The target is a PAC domain-containing protein from the Bacteroidota/Chlorobiota group. Its site is a mostly helical surface that mixes hydrophobic and polar side chains, and the binder is a nanobody of 118 residues.

Target sequence: MKIEISNGELVDKWTIVTIKLERIEDDAALENIRRESNLLTEGIQHLKVSNDLIGKLLEINIALWDVEDTLREMEGKQEFGEEFINTARSVYLLNDDRARIKKEINEQTNSLLVEEKSYKEYEVK

Starting binder sequence: QVQLQESGGGLVQAGGSLRLSCAASGYKISFFVLGWYRQAPGKEREFVAAISPTGRTNYADSVKGRFTISRDNAKNTVYLQMNSLKPEDTAVYYCAARLTAEYEFDYWGQGTQVTVSS

Co-folded model of the target and the binder:
């Protein structure tokens, strides 16, 4: 079964997997994550996506990872005051930025690659 | 294929500074852990510094506090800032790259000579 996802989603997934490679310590999980990373890199390596957009998306997902760790710490200490609220609000802001960057990646790549791929596949078959 | 080209080497007096550059082509550096290695005459190549896609850095003990690795995604380039140079830093410096998921560096530059005189 094949599921169509945008180039922005592919790069987003690559950034998340890259963070996992640096943060996760379970060797069995790391083996699977390395395999996924290689497949994703092969899938996106020739896209006309800039280092700048890749880097921005990676920074946003690092920030989301760190914010979510912070919220879990506060949850464990039952600290639900102003700092918790401000940290939780940053999740929404970061996800808005994440969505904007994914859209920019789609625009930078999608009209030339994703549209071309779908059109040519139908015509050949 | 990734192609790596070093520049910025040369002769410098002890206590001086140099900045090495490594321009990458054929691939975006975003996908790579980038590193610097060096090899003095008659010695084995040794690790100097590395920087990951997330910006995490690692340094050999012999250069900590004196050398700084950085990357410029817009220029597809990695740098090694070398301060407080010693005659022991004299070597050919190589830029290297590996994919984040790999364990060993597979892509190497031609090298640039750094000579530190007393």

Every structure and outcome here reflects a computed view of the interface, and none is a laboratory measurement. Numbering is sequential along each chain and follows no antibody scheme. Each design mutates the incumbent, the best binder so far.

At the start, the binder's CDR1 loop lies against target W14, Q45, N51 and their neighbors. CDR2 hydrogen-bonds to target E22, and CDR3 to target R34 and N38.

The binder bearing I to Q at position 29 and T to I at position 100 is predicted to fall far below the incumbent. Originally, binder I29 grazes target N51, and binder T100 grazes target W14, T18, L21 and R34. The mutant cannot be placed reliably, and these faint contacts do not reveal which mutation is responsible.

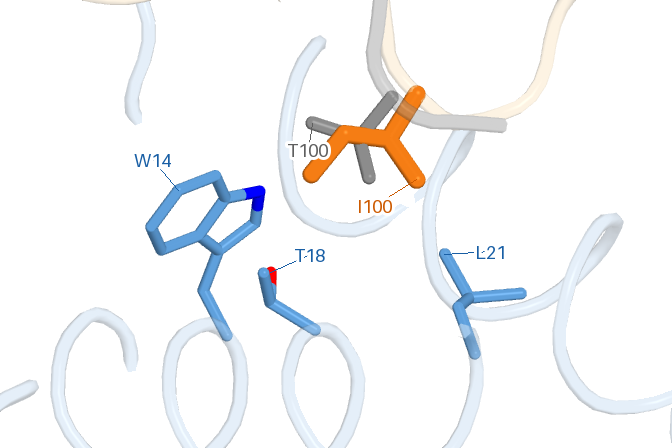
T to I at position 100, overlaid on the earlier pose near target W14, T18 and L21, with the old side chain gray, the new one orange and target residues blue. In every panel, a dashed line is a polar contact in that particular model; the discussion ignores those that don't recur across predictions.

For R to Y at position 56, the computed call is far worse. Binder R56 forms a salt bridge with target E22 and a hydrogen bond to its backbone, whereas the tyrosine design has no dependable pose. Losing a flexible, positive partner for that glutamate is a plausible cause.

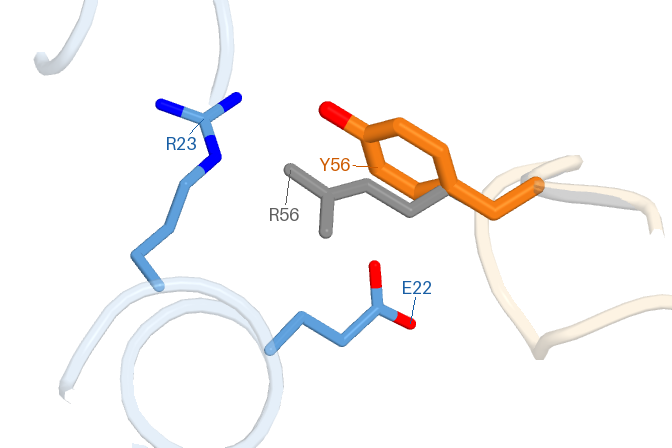
R to Y at position 56, overlaid on the earlier pose beside target E22 and R23.

Mutating F to L at position 32 improves predicted affinity, and this design becomes the incumbent. Neither side chain touches the target steadily, so the effect is probably indirect, through the seating of CDR1. Binder I29 gains a backbone hydrogen bond to target N51, and binder K28 and S30 settle against target I54 and N51, respectively. In exchange, binder Y27 loses its hydrogen bond to target Q45, and binder F31 leaves target T41 and Q45.

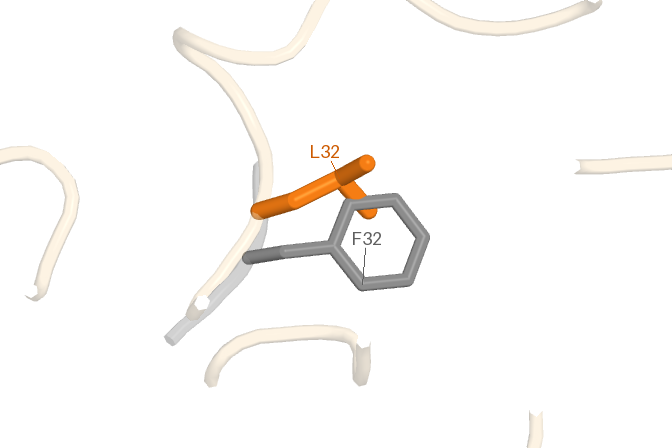
F to L at position 32, with no target residue near enough to draw.

The design carrying L to P at position 99 and E to R at position 102 greatly underperforms the incumbent in prediction. Binder L99 rests on target T41, and binder E102 brushes target R34 and N38; the mutant's placement is uncertain. Arginine may repel target R34, although the two mutations are not separated here.

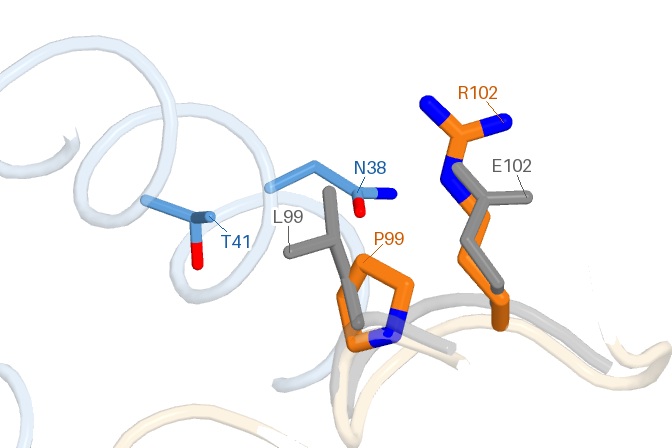
L to P at position 99 and E to R at position 102, with target N38 and T41.

With K to A at position 28 and A to G at position 101, the prediction is about the same, and the incumbent stays. Binder A28 only grazes target N51, where lysine packed against target N51 and I54, and binder G101 lacks alanine's backbone hydrogen bond to target R34. New hydrogen bonds from binder T100 and E102 to target S37 and N38 may compensate.

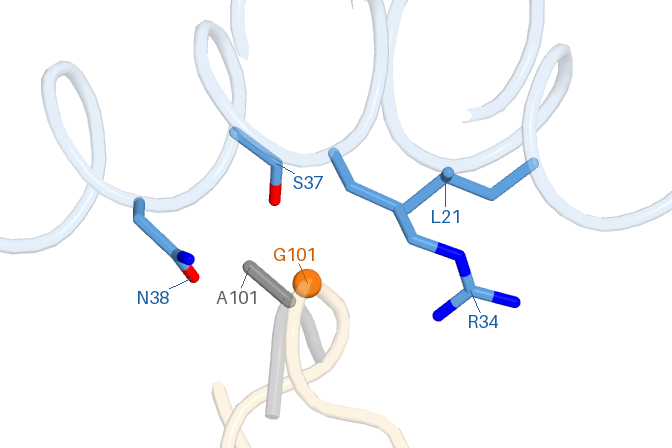
A to G at position 101, among target L21, R34, S37 and N38.

Mutating Y to S at position 27 and A to H at position 101 sharply weakens predicted affinity. Binder Y27 had leaned on target Q45, and the backbone of binder A101 had bonded to target R34, but no trustworthy pose remains. Lost aromatic packing or crowding by histidine could account for this.

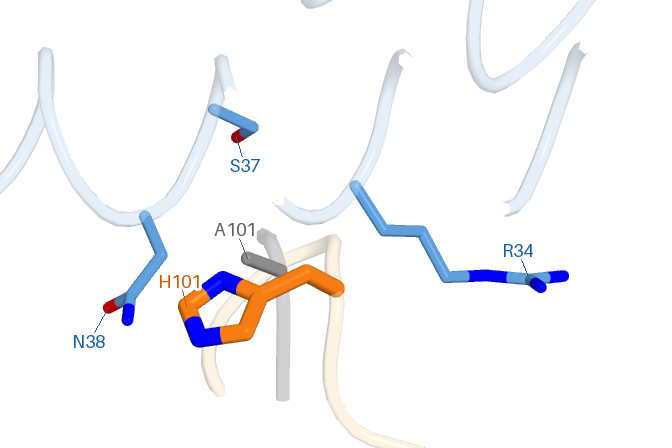
A to H at position 101, near target R34, S37 and N38.

The binder with T to W at position 54 and L to V at position 99 is predicted to trail the incumbent. Tryptophan keeps a hydrogen bond to target E22 but trades threonine's packing on target L58 and I62 for target T18. The shorter valine loses target T41, and binder I29 loses its bond to target N51. The size changes may shift the whole binder.

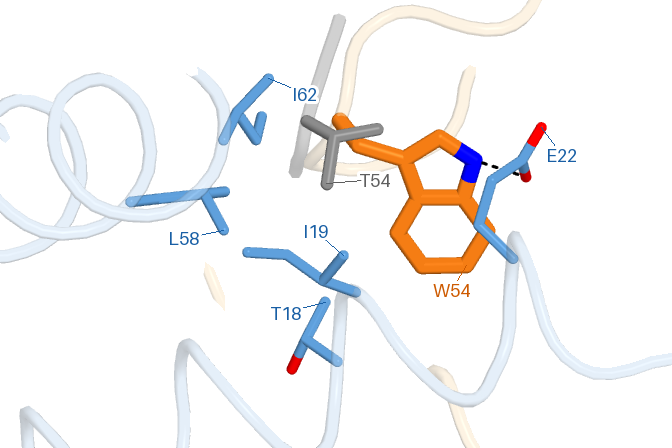
T to W at position 54, with target T18, I19, E22, L58 and I62.

For S to D at position 30 and A to P at position 101, the modelled verdict is far worse. Binder S30 hydrogen-bonds to target N51 through both side chain and backbone, and binder A101 bonds through its backbone to target R34. The mutant has no reliable placement. Aspartate brings charge into a close fit and proline removes a backbone NH, so either could be disruptive.

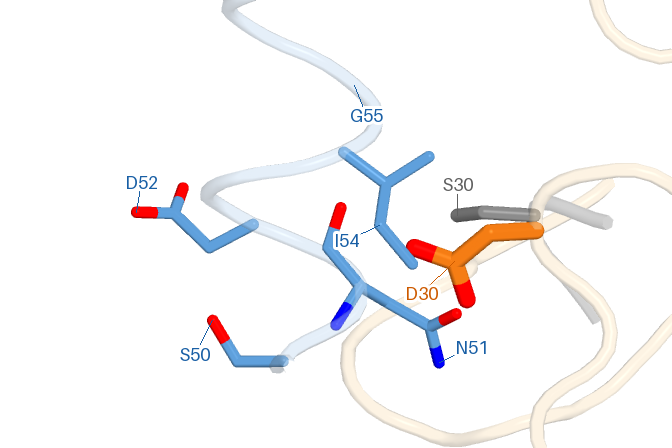
S to D at position 30, overlaid on the earlier pose near target S50, N51, D52 and I54.

Mutating L to V at position 99 and Y to E at position 103 lowers expected affinity. Valine barely reaches target T41, where leucine packed. Tyrosine had both packed against and hydrogen-bonded to target R34, which glutamate only skims. A complementary charge appears to be a poor substitute for the ring, though valine may share the cost.

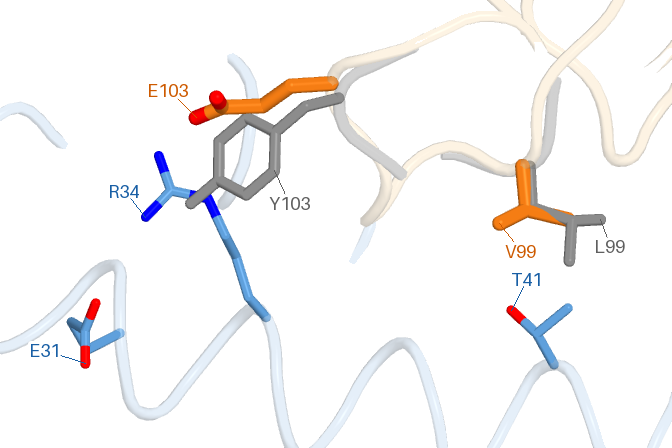
L to V at position 99 and Y to E at position 103, with target E31, R34 and T41.

The design bearing Y to R at position 27 and Y to F at position 103 is computed to fall far behind the incumbent. These tyrosines had packed against target Q45 and R34, respectively, and the mutant's pose is unresolved. Phenylalanine lacks the hydroxyl available for bonding to target R34, and arginine replaces a ring with a charge; either may matter.

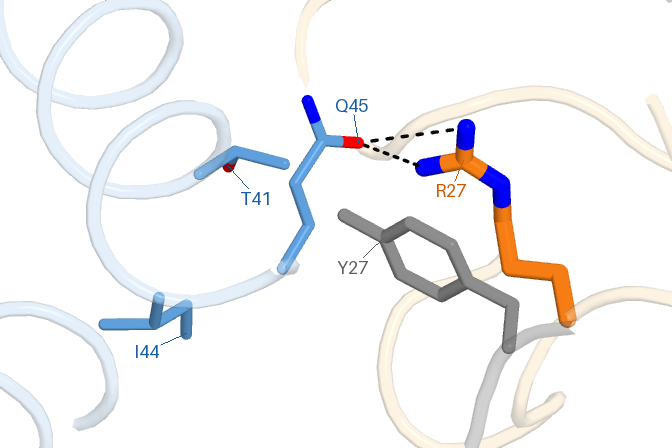
Y to R at position 27, near target T41, I44 and Q45.

For K to P at position 28 and L to P at position 99, the computed call is better, and both mutations enter the incumbent. Binder P28 keeps lysine's packing on target I54 but not on N51, and binder P99 still meets target T41. Binder T100 gains a hydrogen bond to target S37. Proline may steady the loops, and its acceptance at position 99 casts suspicion on the arginine paired with it earlier.

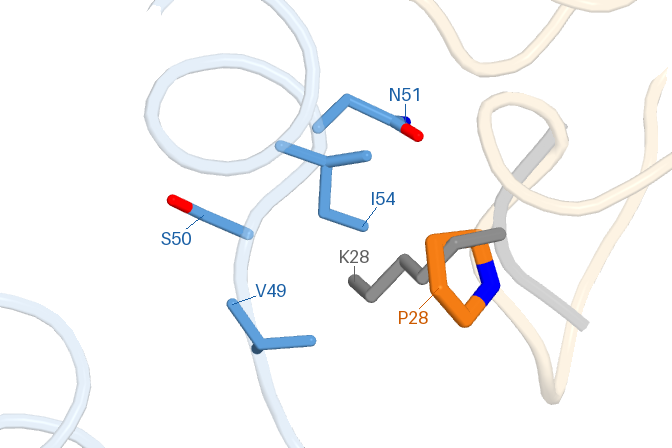
K to P at position 28, with target V49, S50, N51 and I54.

Mutating P to N at position 28 and Y to E at position 103 greatly reduces predicted affinity. Asparagine exchanges packing on target I54 for hydrogen bonds to target N51 and the V49 backbone, while glutamate again barely reaches target R34. Binder I29 and S30 lose their backbone bonds to target N51, so the new bonds seem not to repay the losses.

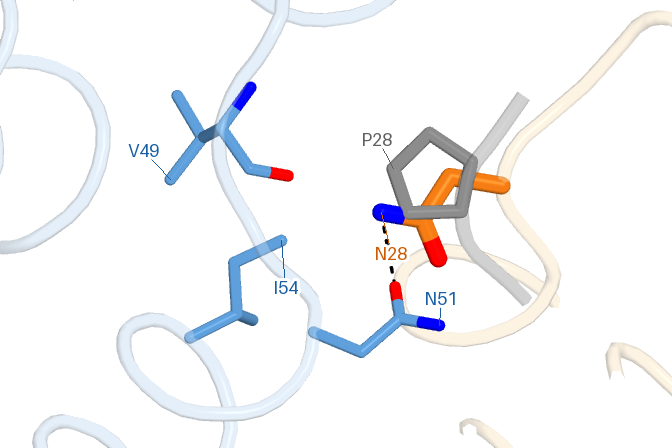
P to N at position 28, beside target V49, N51 and I54.

The binder carrying P to L at position 53 and T to V at position 100 is predicted to underperform the incumbent by a wide margin. Binder P53 had sat against target W14 and T18, and binder T100 had bonded to target S37; the mutant yields no credible pose. Leucine may crowd the helix, and valine lacks threonine's hydroxyl.

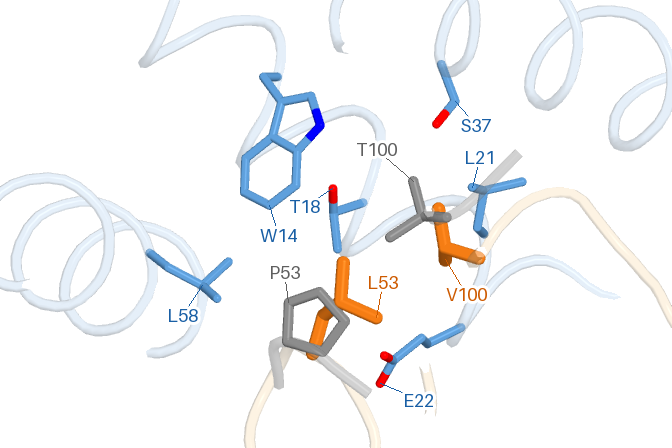
P to L at position 53 and T to V at position 100, near target W14, T18, L21 and S37.

With P to E at position 28 and Y to W at position 103, the prediction is far worse. Glutamate bonds to target N51 but gives up target I54, and tryptophan lies against target R34 without tyrosine's hydrogen bond. Binder I29 loses its bond to target N51, and binder F31 withdraws from target V11 and V49, suggesting that CDR1 is displaced.

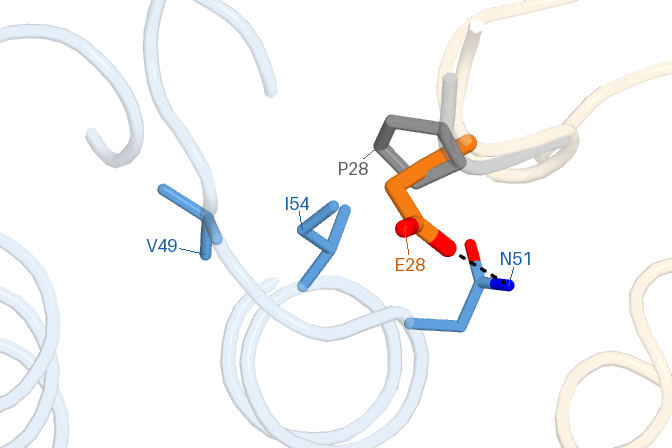
P to E at position 28, with target V49, N51 and I54.

Mutating F to A at position 31 and P to L at position 99 severely weakens modelled affinity. Binder F31 had nestled among target V11, W14, I44, V49 and I54, and the mutant cannot be positioned with confidence. Earlier incumbents carried L99, so removing the ring from this hydrophobic patch is the likelier cause.

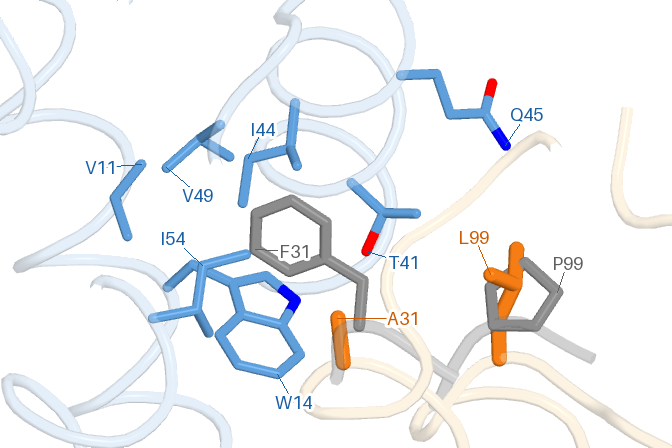
F to A at position 31 and P to L at position 99, near target V11, W14, T41, I44, V49 and I54.

The design bearing P to D at position 99 and E to A at position 102 is predicted to outperform the incumbent and replaces it. Aspartate packs against target T41 as proline did, and position 102 swaps a glancing contact with target N38 for one with target R34. Binder T100 gains packing on target W14. These small shifts do not clearly explain the gain or assign it to either mutation.

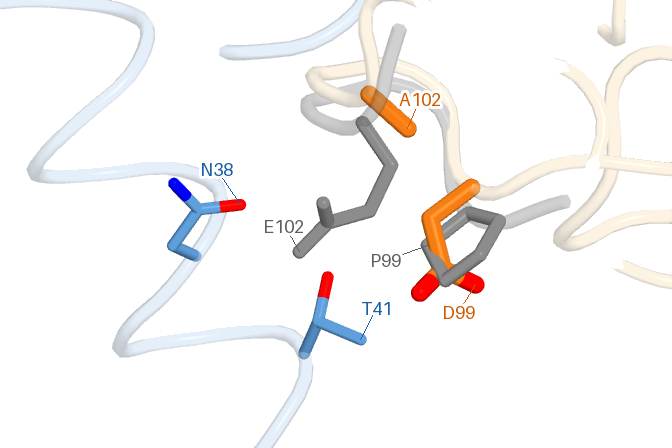
P to D at position 99 and E to A at position 102, with target N38 and T41.

For Y to H at position 103, the computed call is no real difference, and tyrosine is kept. Histidine preserves the packing on target R34 but lacks the hydrogen bond that tyrosine now makes to target E31. Binder A101 also loses its bond to target R34. In this background, ring packing may matter more than either bond.

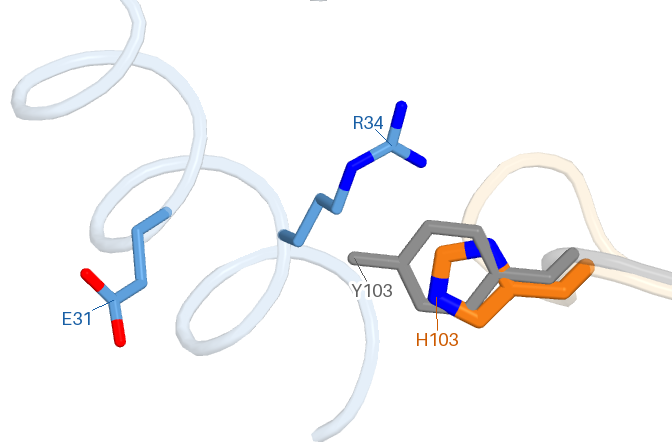
Y to H at position 103, beside target E31 and R34.

Mutating P to K at position 28 weakens predicted affinity, so proline stays. Lysine keeps the contact with target I54 and adds packing on target N51, so the contacts alone do not explain the decline. This single reversal supports a contribution from proline itself, perhaps by restraining the CDR1 backbone.

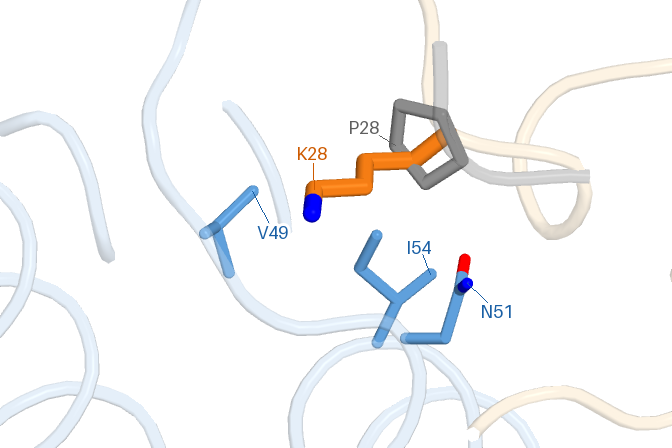
P to K at position 28, near target V49, N51 and I54.

The best design overall carries K to P at position 28, F to L at position 32, L to D at position 99 and E to A at position 102. It is predicted to be far better than the start, and its interface is modelled with confidence.

Final binder sequence: QVQLQESGGGLVQAGGSLRLSCAASGYPISFLVLGWYRQAPGKEREFVAAISPTGRTNYADSVKGRFTISRDNAKNTVYLQMNSLKPEDTAVYYCAARDTAAYEFDYWGQGTQVTVSS

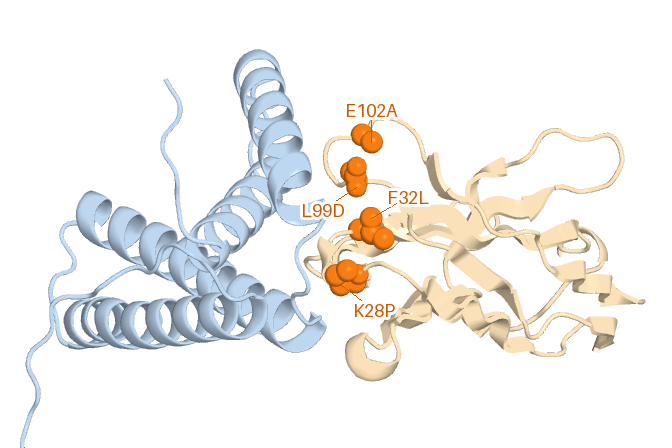
The whole final complex, with the target pale blue, the binder pale orange and side chains that differ from the start as orange spheres.

In CDR1, the predictions favor proline at position 28, leucine at 32 and an aromatic F31 in the hydrophobic patch around target W14 and I54. Binder I29 and S30, with framework N73 and N76, hydrogen-bond to target N51, while binder Y27 covers target Q45. In CDR2, they favor compact residues at 53 and 54, with binder S52, T54 and a positive R56 bonding to target E22. In CDR3, they favor D99 together with A102, a hydroxyl at 100 for target S37, a small residue at 101, and tyrosine or histidine at 103 against target R34.

The predictions disfavor tyrosine at binder position 56 and a return to lysine at 28. Less certainly, because the evidence comes from paired mutations, they also argue against removing the rings at 27 and 31, adding bulk at 53, 54 or 101, losing the hydroxyl at 100, and placing an acid at 30 or 103 or arginine at 102.